# Mutating a minibinder against a HepT-like protein

The target is a bacterial HepT-like domain-containing protein.

Target sequence: MEETKIALFLADFDHQVAQINNIYERLEIKSKALSKNKVTSETVESAGYWLHNLYCAYEDLFKIVSSFWENNIRGDGSFHQSLIRRMLLNIEGVRPSLLSEKAFTHLDELRSFRHVFRHAYSYGLDDERVIHLINRILNNKNIPLVEIQRFKEKVTTLIASRKDSP

Starting binder sequence: MRARRSLSPEQRERLIRAARQGRFLSEEDQALLADAFREDFGPDREERDRDSFESAYSGAGASAEDTRQDFFHFLRFKIQRAYDDD

A model of the two together, with the target as the first chain:
């Protein structure tokens, strides 16, 4: 029973990381397209949409982590912090942190863009801002990805070493 | 018929989930989106937007499938924004 839940968690985690990498591949192609070919409003909007998808994919990873590790934490409202900010926490006796401050700062720029993207008063996105963000996100993608892999290694070791687990 | 918005709430939820997961859209969903987009924006707009994506991705290392998937995800996004604006 517990082994099945652990196997499902690791499978969901790995699958979600694969989706994040799929979205990075899409963004790589878009970065090349926007630098090589004529920029149009349609292609800038599409790029903004995929940046939005990227953050949603990270958020879904954070939900997988939170659902599995934090599900039994008491004190509703004790986590007034946003989901991404909770990923900074080393929760004693529960789980290590998922993200360092550096990875958090990087991904928080993407989270902030999602808010702008959702609340745009016009359909025009700033091309230069979108292109700059894509390039920054791609250039630094390994910061969060390396840490996410390290988290998986730590929790795999933690699970293997649990001696009070039923 | 098309005046009532061509995507049901259930269809929209399924398509939003696919987008959040970065998943490729099925041929059935591609056809659904093409029909909905033509109804809401017209066939001339669909053709122009398709050509824009094909041109933008030319020589950028994208497969034809990758280009098509990005185009259909864009159609989904535009339809959703049109629904939200009404």
């Amino acid at each position: 029973m517990e082994e099945t839940k652990i196997a499902l968690f690791l499978a969901d985690f790995d699958h979600q990381v694969a989706q994040i990498n799929n979205i990075y591949e899409r963004l790589e192609i878009k970065s090349k397209a926007l630098s090589k070919n004529k920029v149009t409003s349609e292609t800038v909007e599409s790029a903004g949409y995929w940046l939005h998808n990227l953050y949603c994919a990270y958020e879904d990873l954070f939900k997988i982590v939170s659902s599995f590790w934090e599900n039994n934490i008491r004190g509703d409202g004790s986590f007034h912090q946003s989901l991404i900010r909770r990923m900074l926490l080393n929760i004693e006796g529960v789980r290590p942190s998922l993200l360092s401050e550096k990875a958090f700062t990087h991904l928080d720029e993407l989270r902030s863009f999602r808010h702008v993207f959702r609340h745009a008063y016009s359909y025009g996105l700033d091309d230069e801002r979108v292109i700059h963000l894509i390039n920054r996100i791609l250039n630094n993608k390994n910061i969060p990805l390396v840490e996410i892999q390290r988290f998986k290694e730590k929790v795999t070791t933690l699970i293997a070493s649990r001696k009070d687990s039923p | 018929m098309r005046a009532r918005r061509s995507l049901s709430p259930e269809q929209r939820e399924r398509l939003i989930r696919a987008a959040r997961q970065g998943r490729f859209l099925s041929e059935e969903d591609q056809a659904l989106l093409a029909d909905a987009f033509r109804e809401d924006f017209g066939p001339d707009r669909e053709e122009r937007d398709r050509d824009s994506f094909e041109s933008a991705y030319s020589g950028a290392g994208a497969s034809a499938e990758d280009t098509r998937q990005d185009f259909f995800h864009f159609l989904r996004f535009k339809i959703q924004r049109a629904y939200d604006d009404d």

All structures and binding outcomes here are computed predictions, and none has been measured.

1. The starting design is the current lead. Its Tyr57 lies against the target's Ile29, Lys30 and Ala33 and hydrogen-bonds to Lys30. Could Y57M weaken the interaction? Prediction: yes, it likely weakens it greatly. No reliable binding arrangement emerges. Methionine is hydrophobic but has neither a broad ring nor a hydroxyl, so it probably replaces only part of what tyrosine offers.

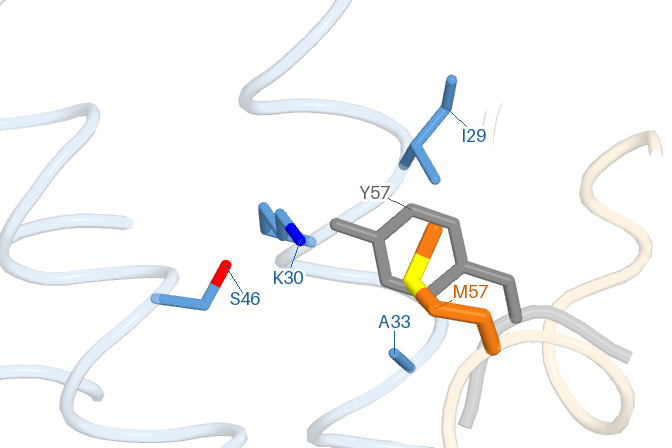
Y57M near the target's Ile29, Lys30, Ala33 and Ser46, with the old side chain in gray, the new one in orange and target residues in blue. Only one of the repeated predictions is pictured each time, with dashes for its possible hydrogen bonds; the text goes by what most predictions agree on, which may be fewer bonds.

2. The binder's Ala60 touches the target's Ala33, while its Phe74 rests on the target's Glu42 and Ser46. Gain, loss or no change from A60P with F74L? Prediction: a large loss. The model cannot place this candidate with any certainty. Proline may distort the helix, and leucine gives up an aromatic face, but either mutation could be responsible.

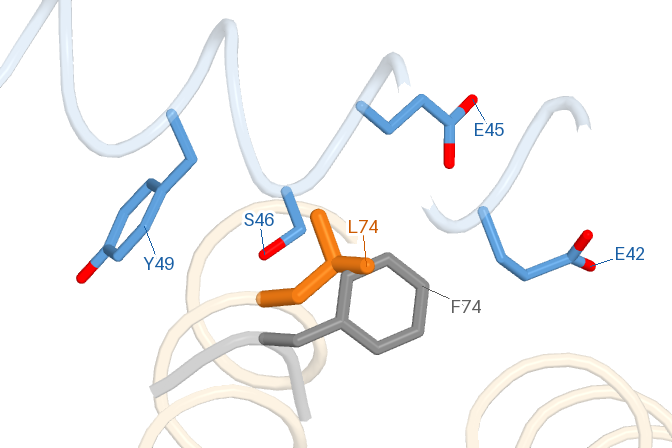
F74L with the target's Glu42, Glu45, Ser46 and Tyr49.

3. The binder's Gly59 grazes the target's Lys36, and its Arg81 forms a salt bridge with the target's Glu45. Would G59K with R81L make the binder better? Prediction: probably not; it looks far worse. How the two proteins would meet is now unclear. One mutation puts a positive charge near a target lysine and the other removes a charge pair, so both are plausible causes.

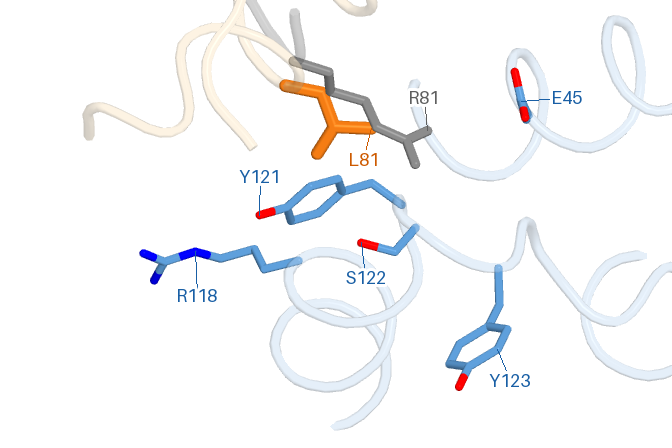
R81L with the target's Glu45, Arg118, Tyr121, Ser122 and Tyr123.

4. The binder's Asp49 sits in a helix, close to another negative charge, the target's Glu42. Is the D49P candidate likely to gain or lose affinity? Prediction: likely to lose a great deal. No dependable complex is found. Removing a repulsion sounds helpful, but proline lacks the backbone NH that a helix uses for hydrogen bonding, and it may disturb this stretch of the binder.

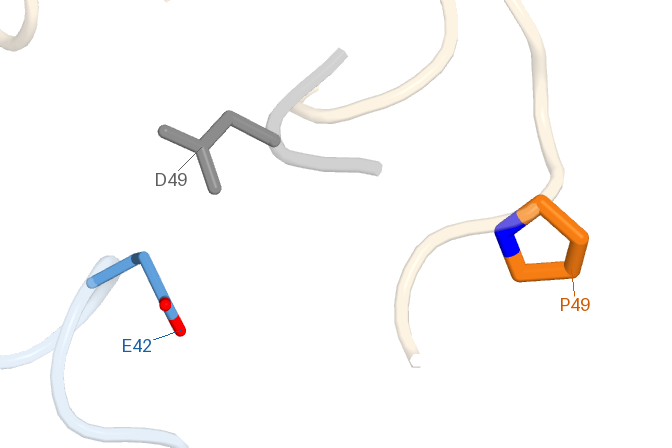
D49P laid onto the earlier design's pose, beside the target's Glu42.

5. The binder's Ala62, in a loop, just brushes the target's Ile29, and its Phe74 meets the target's Glu42 and Ser46. Is a candidate with A62S and F74Y a poorer binder than the current lead? Prediction: yes, a much poorer one. Its position on the target is uncertain. Each mutation adds a hydroxyl, which can be costly if buried without a partner, though their effects cannot be separated.

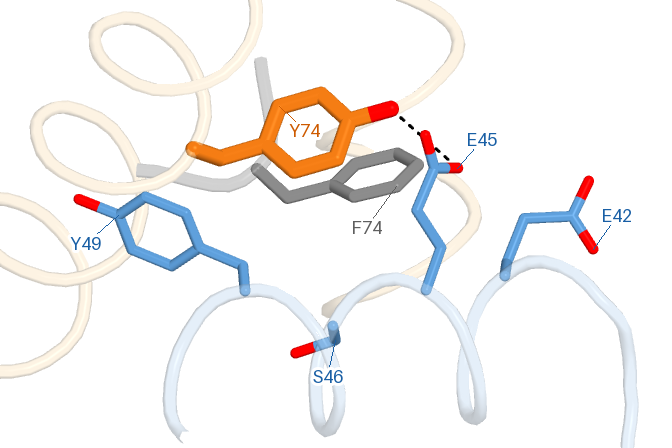
F74Y with the target's Glu42, Glu45, Ser46 and Tyr49.

6. The binder's Ala60 contacts the target's Ala33, and its Asp70 makes salt bridges to the target's Arg26 and Lys30. Could A60S with D70M weaken the interaction? Prediction: yes, it likely weakens it sharply. The model settles on no trustworthy fit. Neutral methionine cannot pair with those positive charges, which makes it a natural suspect, but the serine may contribute too.

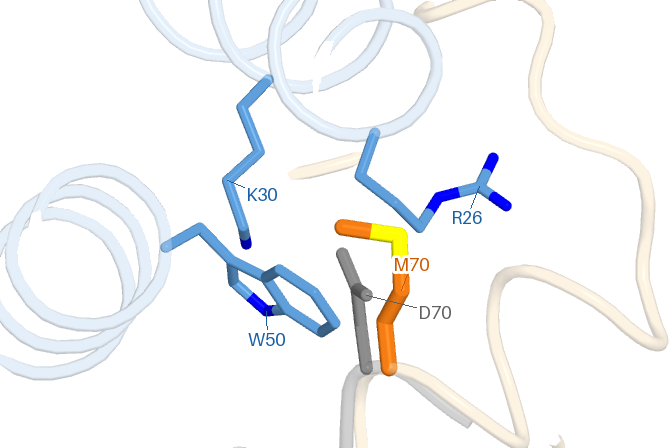
D70M laid onto the earlier design's pose, with the target's Arg26, Lys30 and Trp50.

7. The binder's Arg81 pairs with the target's Glu45. Gain, loss or no change from R81S? Prediction: a loss. The binding arrangement is again unresolved. Serine is short and uncharged, and the leucine tried earlier is also neutral, suggesting that the starting design benefits from a long, positive side chain here.

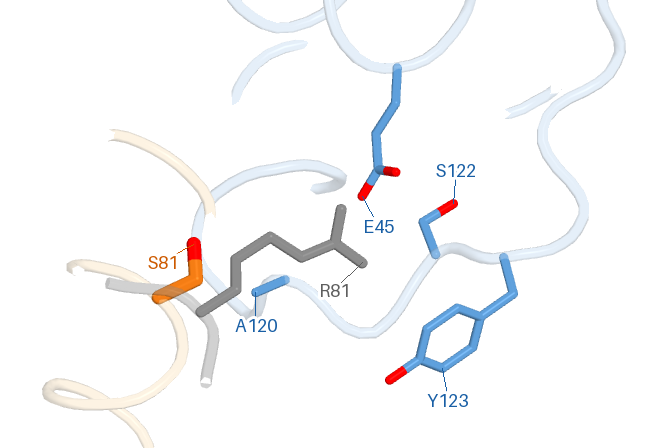
R81S with the target's Glu45, Ala120, Ser122 and Tyr123.

8. The binder's Arg76 hydrogen-bonds to the target's Tyr49. Would R76W make the binder better? Prediction: probably yes, and by a wide margin. Trp76 makes only glancing contact with Tyr49, too little to explain the gain. Elsewhere, the binder's Ala60 now meets the target's Lys32, and its Asp66 gains a backbone hydrogen bond with the target's Arg26, so the binder may be seated better overall. This candidate becomes the current lead.

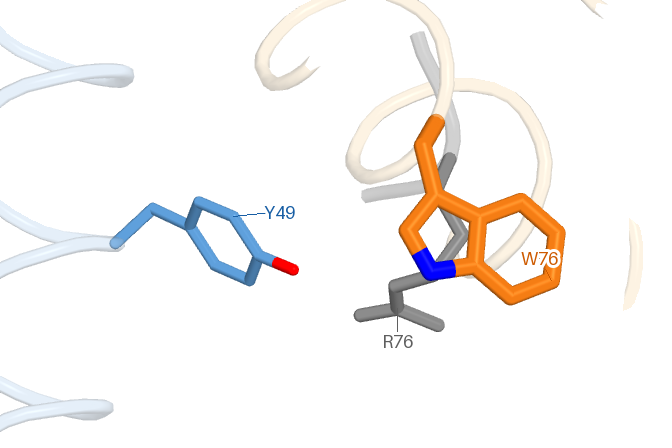
R76W beside the target's Tyr49.

9. In the current lead, Tyr57 covers the target's Ile29 and Ala33 and hydrogen-bonds to Lys30. Is Y57M likely to gain or lose affinity in this background? Prediction: likely to lose affinity. Met57 touches Ile29 and Lys30 but gives up Ala33 and the hydrogen bond. The binder's Asp66 also loses its salt bridge to the target's Arg26 and its contact with Ile29. Tyrosine's ring and hydroxyl together seem to suit this partly greasy, partly charged patch.

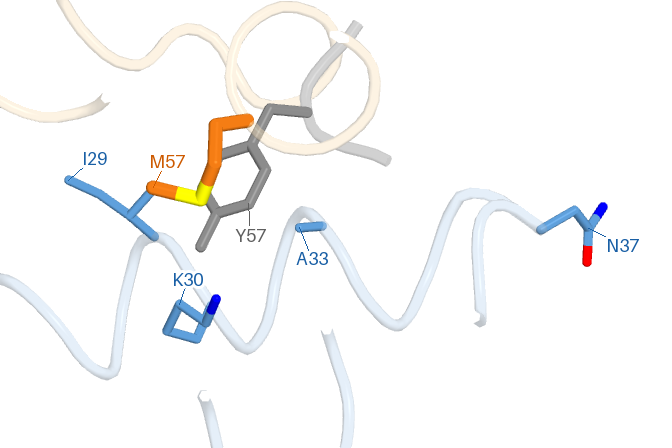
Y57M with the target's Ile29, Lys30, Ala33 and Asn37.

10. The binder's Asp49 still lies near the target's Glu42. Is the D49E candidate a poorer binder than the current lead? Prediction: yes, far poorer. Glu49 keeps the like-charge pairing, and its longer reach may aggravate the repulsion. The binder's Phe53 comes off Glu42, and its Gln21 and Ala60 lose contacts with the target's Asn22 and Lys32. Even a conservative mutation can apparently shift the whole interface.

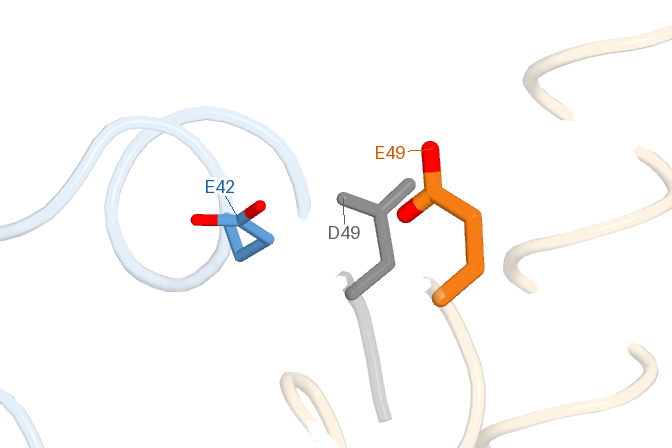
D49E beside the target's Glu42.

11. The binder's Ser52 hydrogen-bonds to the target's Thr40. Could S52I weaken the interaction? Prediction: unlikely; it should strengthen it. Ile52 nestles against the target's Thr40 and Glu42. Both have carbon-rich portions despite their polar groups, and covering these probably outweighs a hydrogen bond that water could also supply. S52I joins R76W in the current lead.

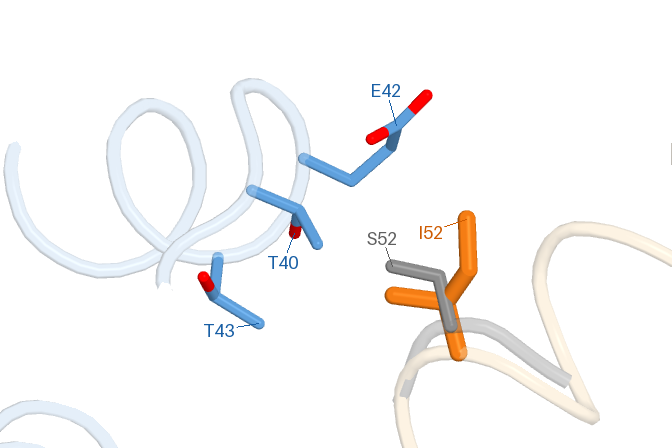
S52I with the target's Thr40, Glu42 and Thr43.

12. The binder's Ala19 leans on the target's Tyr49. Gain, loss or no change from A19G? Prediction: essentially no change. Gly19 trades that contact for a backbone hydrogen bond with the target's Asn53, while the binder's Gln80 loses its hydrogen bond to Tyr49. The gains and losses seem to cancel, and the current lead keeps its alanine.

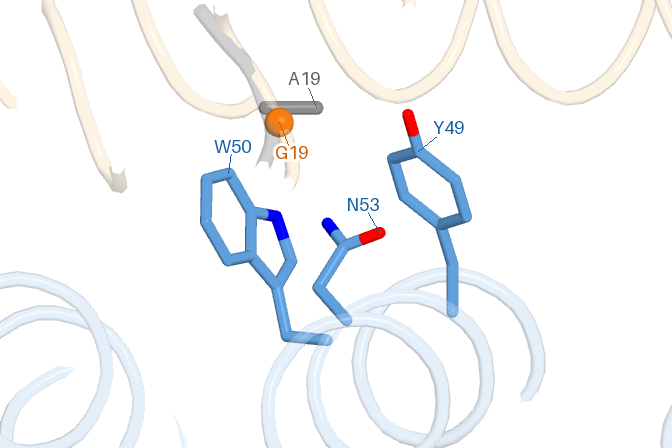
A19G with the target's Tyr49, Trp50 and Asn53.

13. The binder's Phe77 sits against the target's Tyr49 and Phe117. Would F77T make the binder better? Prediction: probably not; it looks much worse. Thr77 still touches Tyr49 but no longer reaches Phe117, and the binder's Gln80 loses its bond to Tyr49. A small polar side chain probably leaves this aromatic patch underfilled. A salt bridge gained between the binder's Arg20 and the target's Asp60 does not compensate.

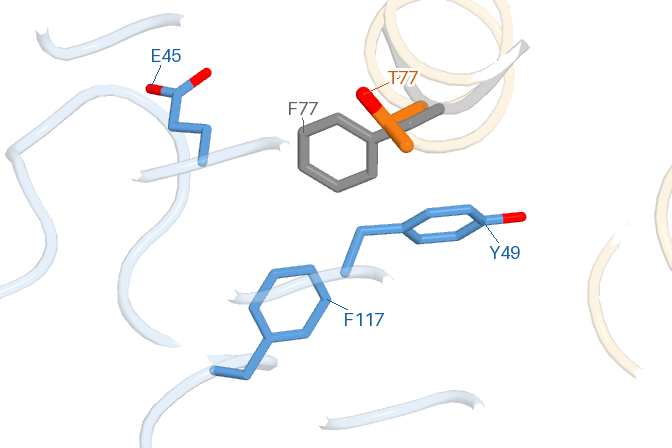
F77T with the target's Glu45, Tyr49 and Phe117.

14. The binder's Ala62 only skims the target's Ile29. Is the A62E candidate likely to gain or lose affinity? Prediction: likely to lose substantially. Glu62 makes fuller contact with Ile29, but it brings a charge to a hydrophobic side chain, probably a poor match. The binder also loses the salt bridge from its Asp66 to the target's Arg26, along with contacts to the target's Asn22 and Lys32.

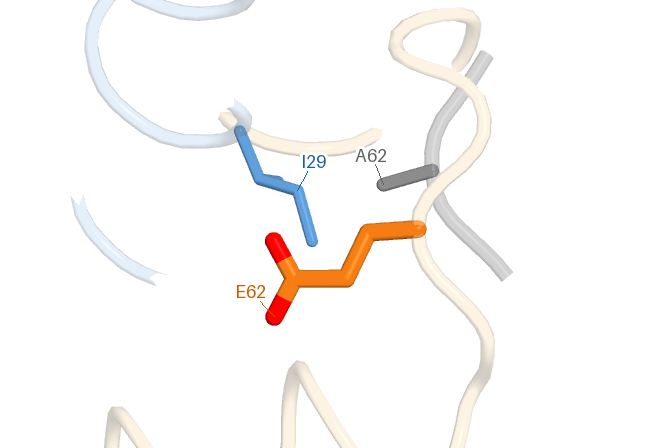
A62E beside the target's Ile29.

15. The binder's Asp70 bridges the target's Arg26 and Lys30. Is the D70G candidate a poorer binder than the current lead? Prediction: yes, dramatically poorer. No convincing complex emerges. Glycine removes the charge and may also loosen the helix. Since the earlier candidate with methionine here also fared badly, the lost negative charge is a likely common cause.

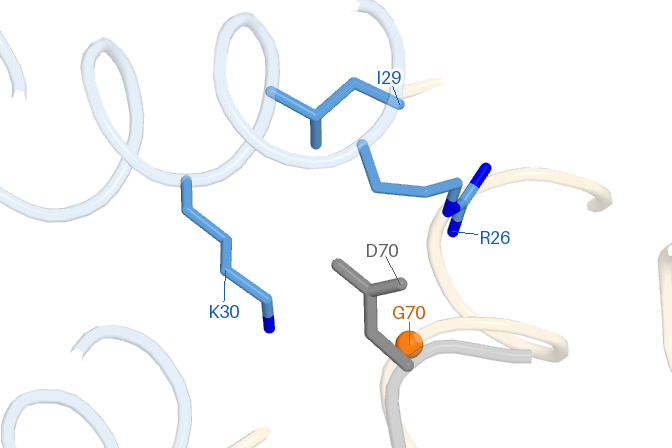
D70G laid onto the earlier design's pose, with the target's Arg26, Ile29 and Lys30.

16. The binder's Arg48 forms a salt bridge with the target's Glu42. Could R48W weaken the interaction? Prediction: yes, it likely weakens it severely. Trp48 hardly reaches Glu42, and the binder's Asp66 loses both its salt bridge and its backbone hydrogen bond with the target's Arg26. Unlike at position 76, tryptophan here displaces a charge partner, one that may also offset the repulsion between the binder's Asp49 and Glu42.

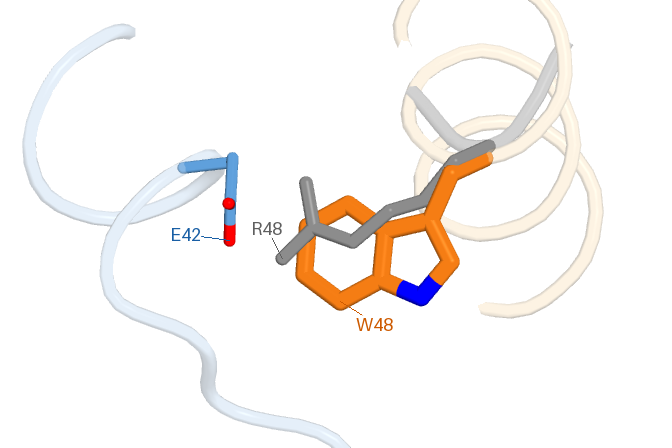
R48W beside the target's Glu42.

17. The binder's Ala19 contacts the target's Tyr49, and its Ala62 lightly touches the target's Ile29. Gain, loss or no change from A19G with A62V? Prediction: a gain. Gly19 again bonds to the target's Asn53, and Val62 fits against Ile29. The binder's His73 and Trp76 close in on Tyr49, with His73 adding a hydrogen bond as its Gln80 loses one. Because A19G alone made little difference, valine probably tips the balance by giving Ile29 a nonpolar partner, though it may need the glycine to do so. Both mutations enter the current lead.

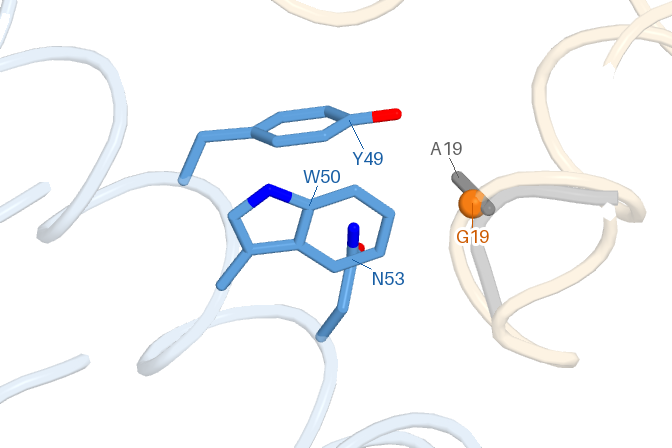
A19G with the target's Tyr49, Trp50 and Asn53.

18. The binder's Ala60 now rests on the target's Lys32. Would A60V make the binder better? Prediction: probably not; it looks about the same. Val60 reaches the target's Ala33 and Lys36 as well. Meanwhile, the binder's Asp70 gains hydrogen bonds to the target's Ser46 and Trp50 but loses its salt bridge to Arg26, which may cancel the benefit. The current lead keeps Ala60.

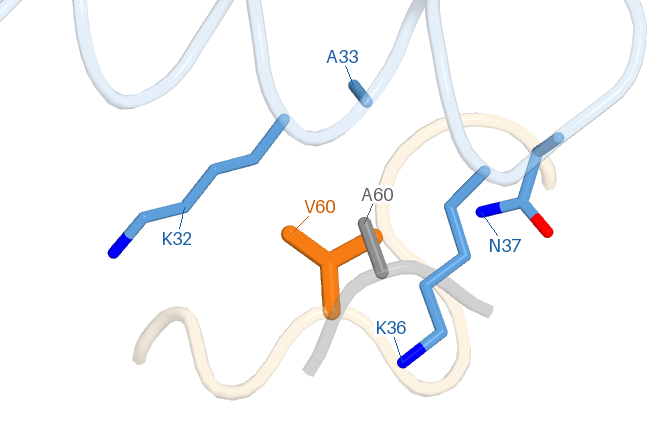
A60V with the target's Lys32, Ala33, Lys36 and Asn37.

The best design overall is candidate 17, which carries A19G, S52I, A62V and R76W. It has a confidently modelled interface and is predicted to bind far better than the starting design.

Final binder sequence: MRARRSLSPEQRERLIRAGRQGRFLSEEDQALLADAFREDFGPDREERDRDIFESAYSGAGVSAEDTRQDFFHFLWFKIQRAYDDD

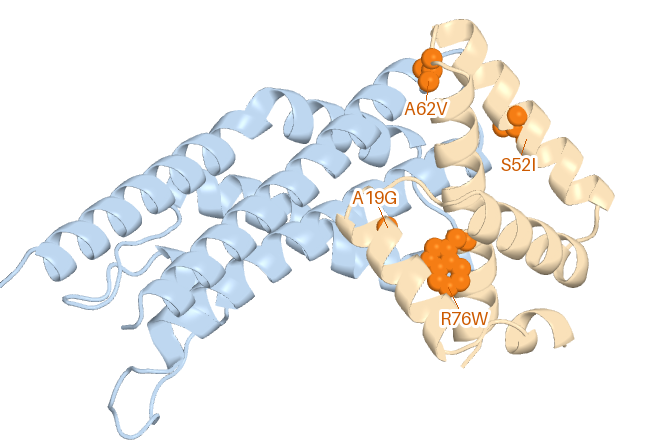
The final complex, with the target in pale blue, the binder in pale orange and the side chains that differ from the start as orange spheres.

For this target, the predictions favor aromatic and nonpolar contacts supported by matched charges. On the binder, Phe77 spans the target's Tyr49 and Phe117, with Trp76 and His73 also around Tyr49. Tyr57 offers a ring to the target's Ile29 and Ala33 and a hydrogen bond to Lys30. Branched nonpolar side chains suit binder position 52, against the target's Thr40 and Glu42, and apparently position 62, against Ile29. The binder's Phe53 and Phe74 cover the target's Glu42 and Ser46, although neither was mutated alone.

The target's Arg26 and Lys30 favor acidic partners, with the binder's Asp70 serving both and its Asp66 serving Arg26. The target's Glu42 and Glu45 favor basic ones: the binder's Arg48 for the former, and Lys78 or, in the starting design, Arg81 for the latter. Binder positions 19 and 60 have some latitude, accepting glycine and valine respectively with little predicted change.

The predictions argue against removing those charge partners, replacing the rings at binder positions 57 and 77 with methionine and threonine, putting glutamate at 62, or using proline or a longer acid at 49.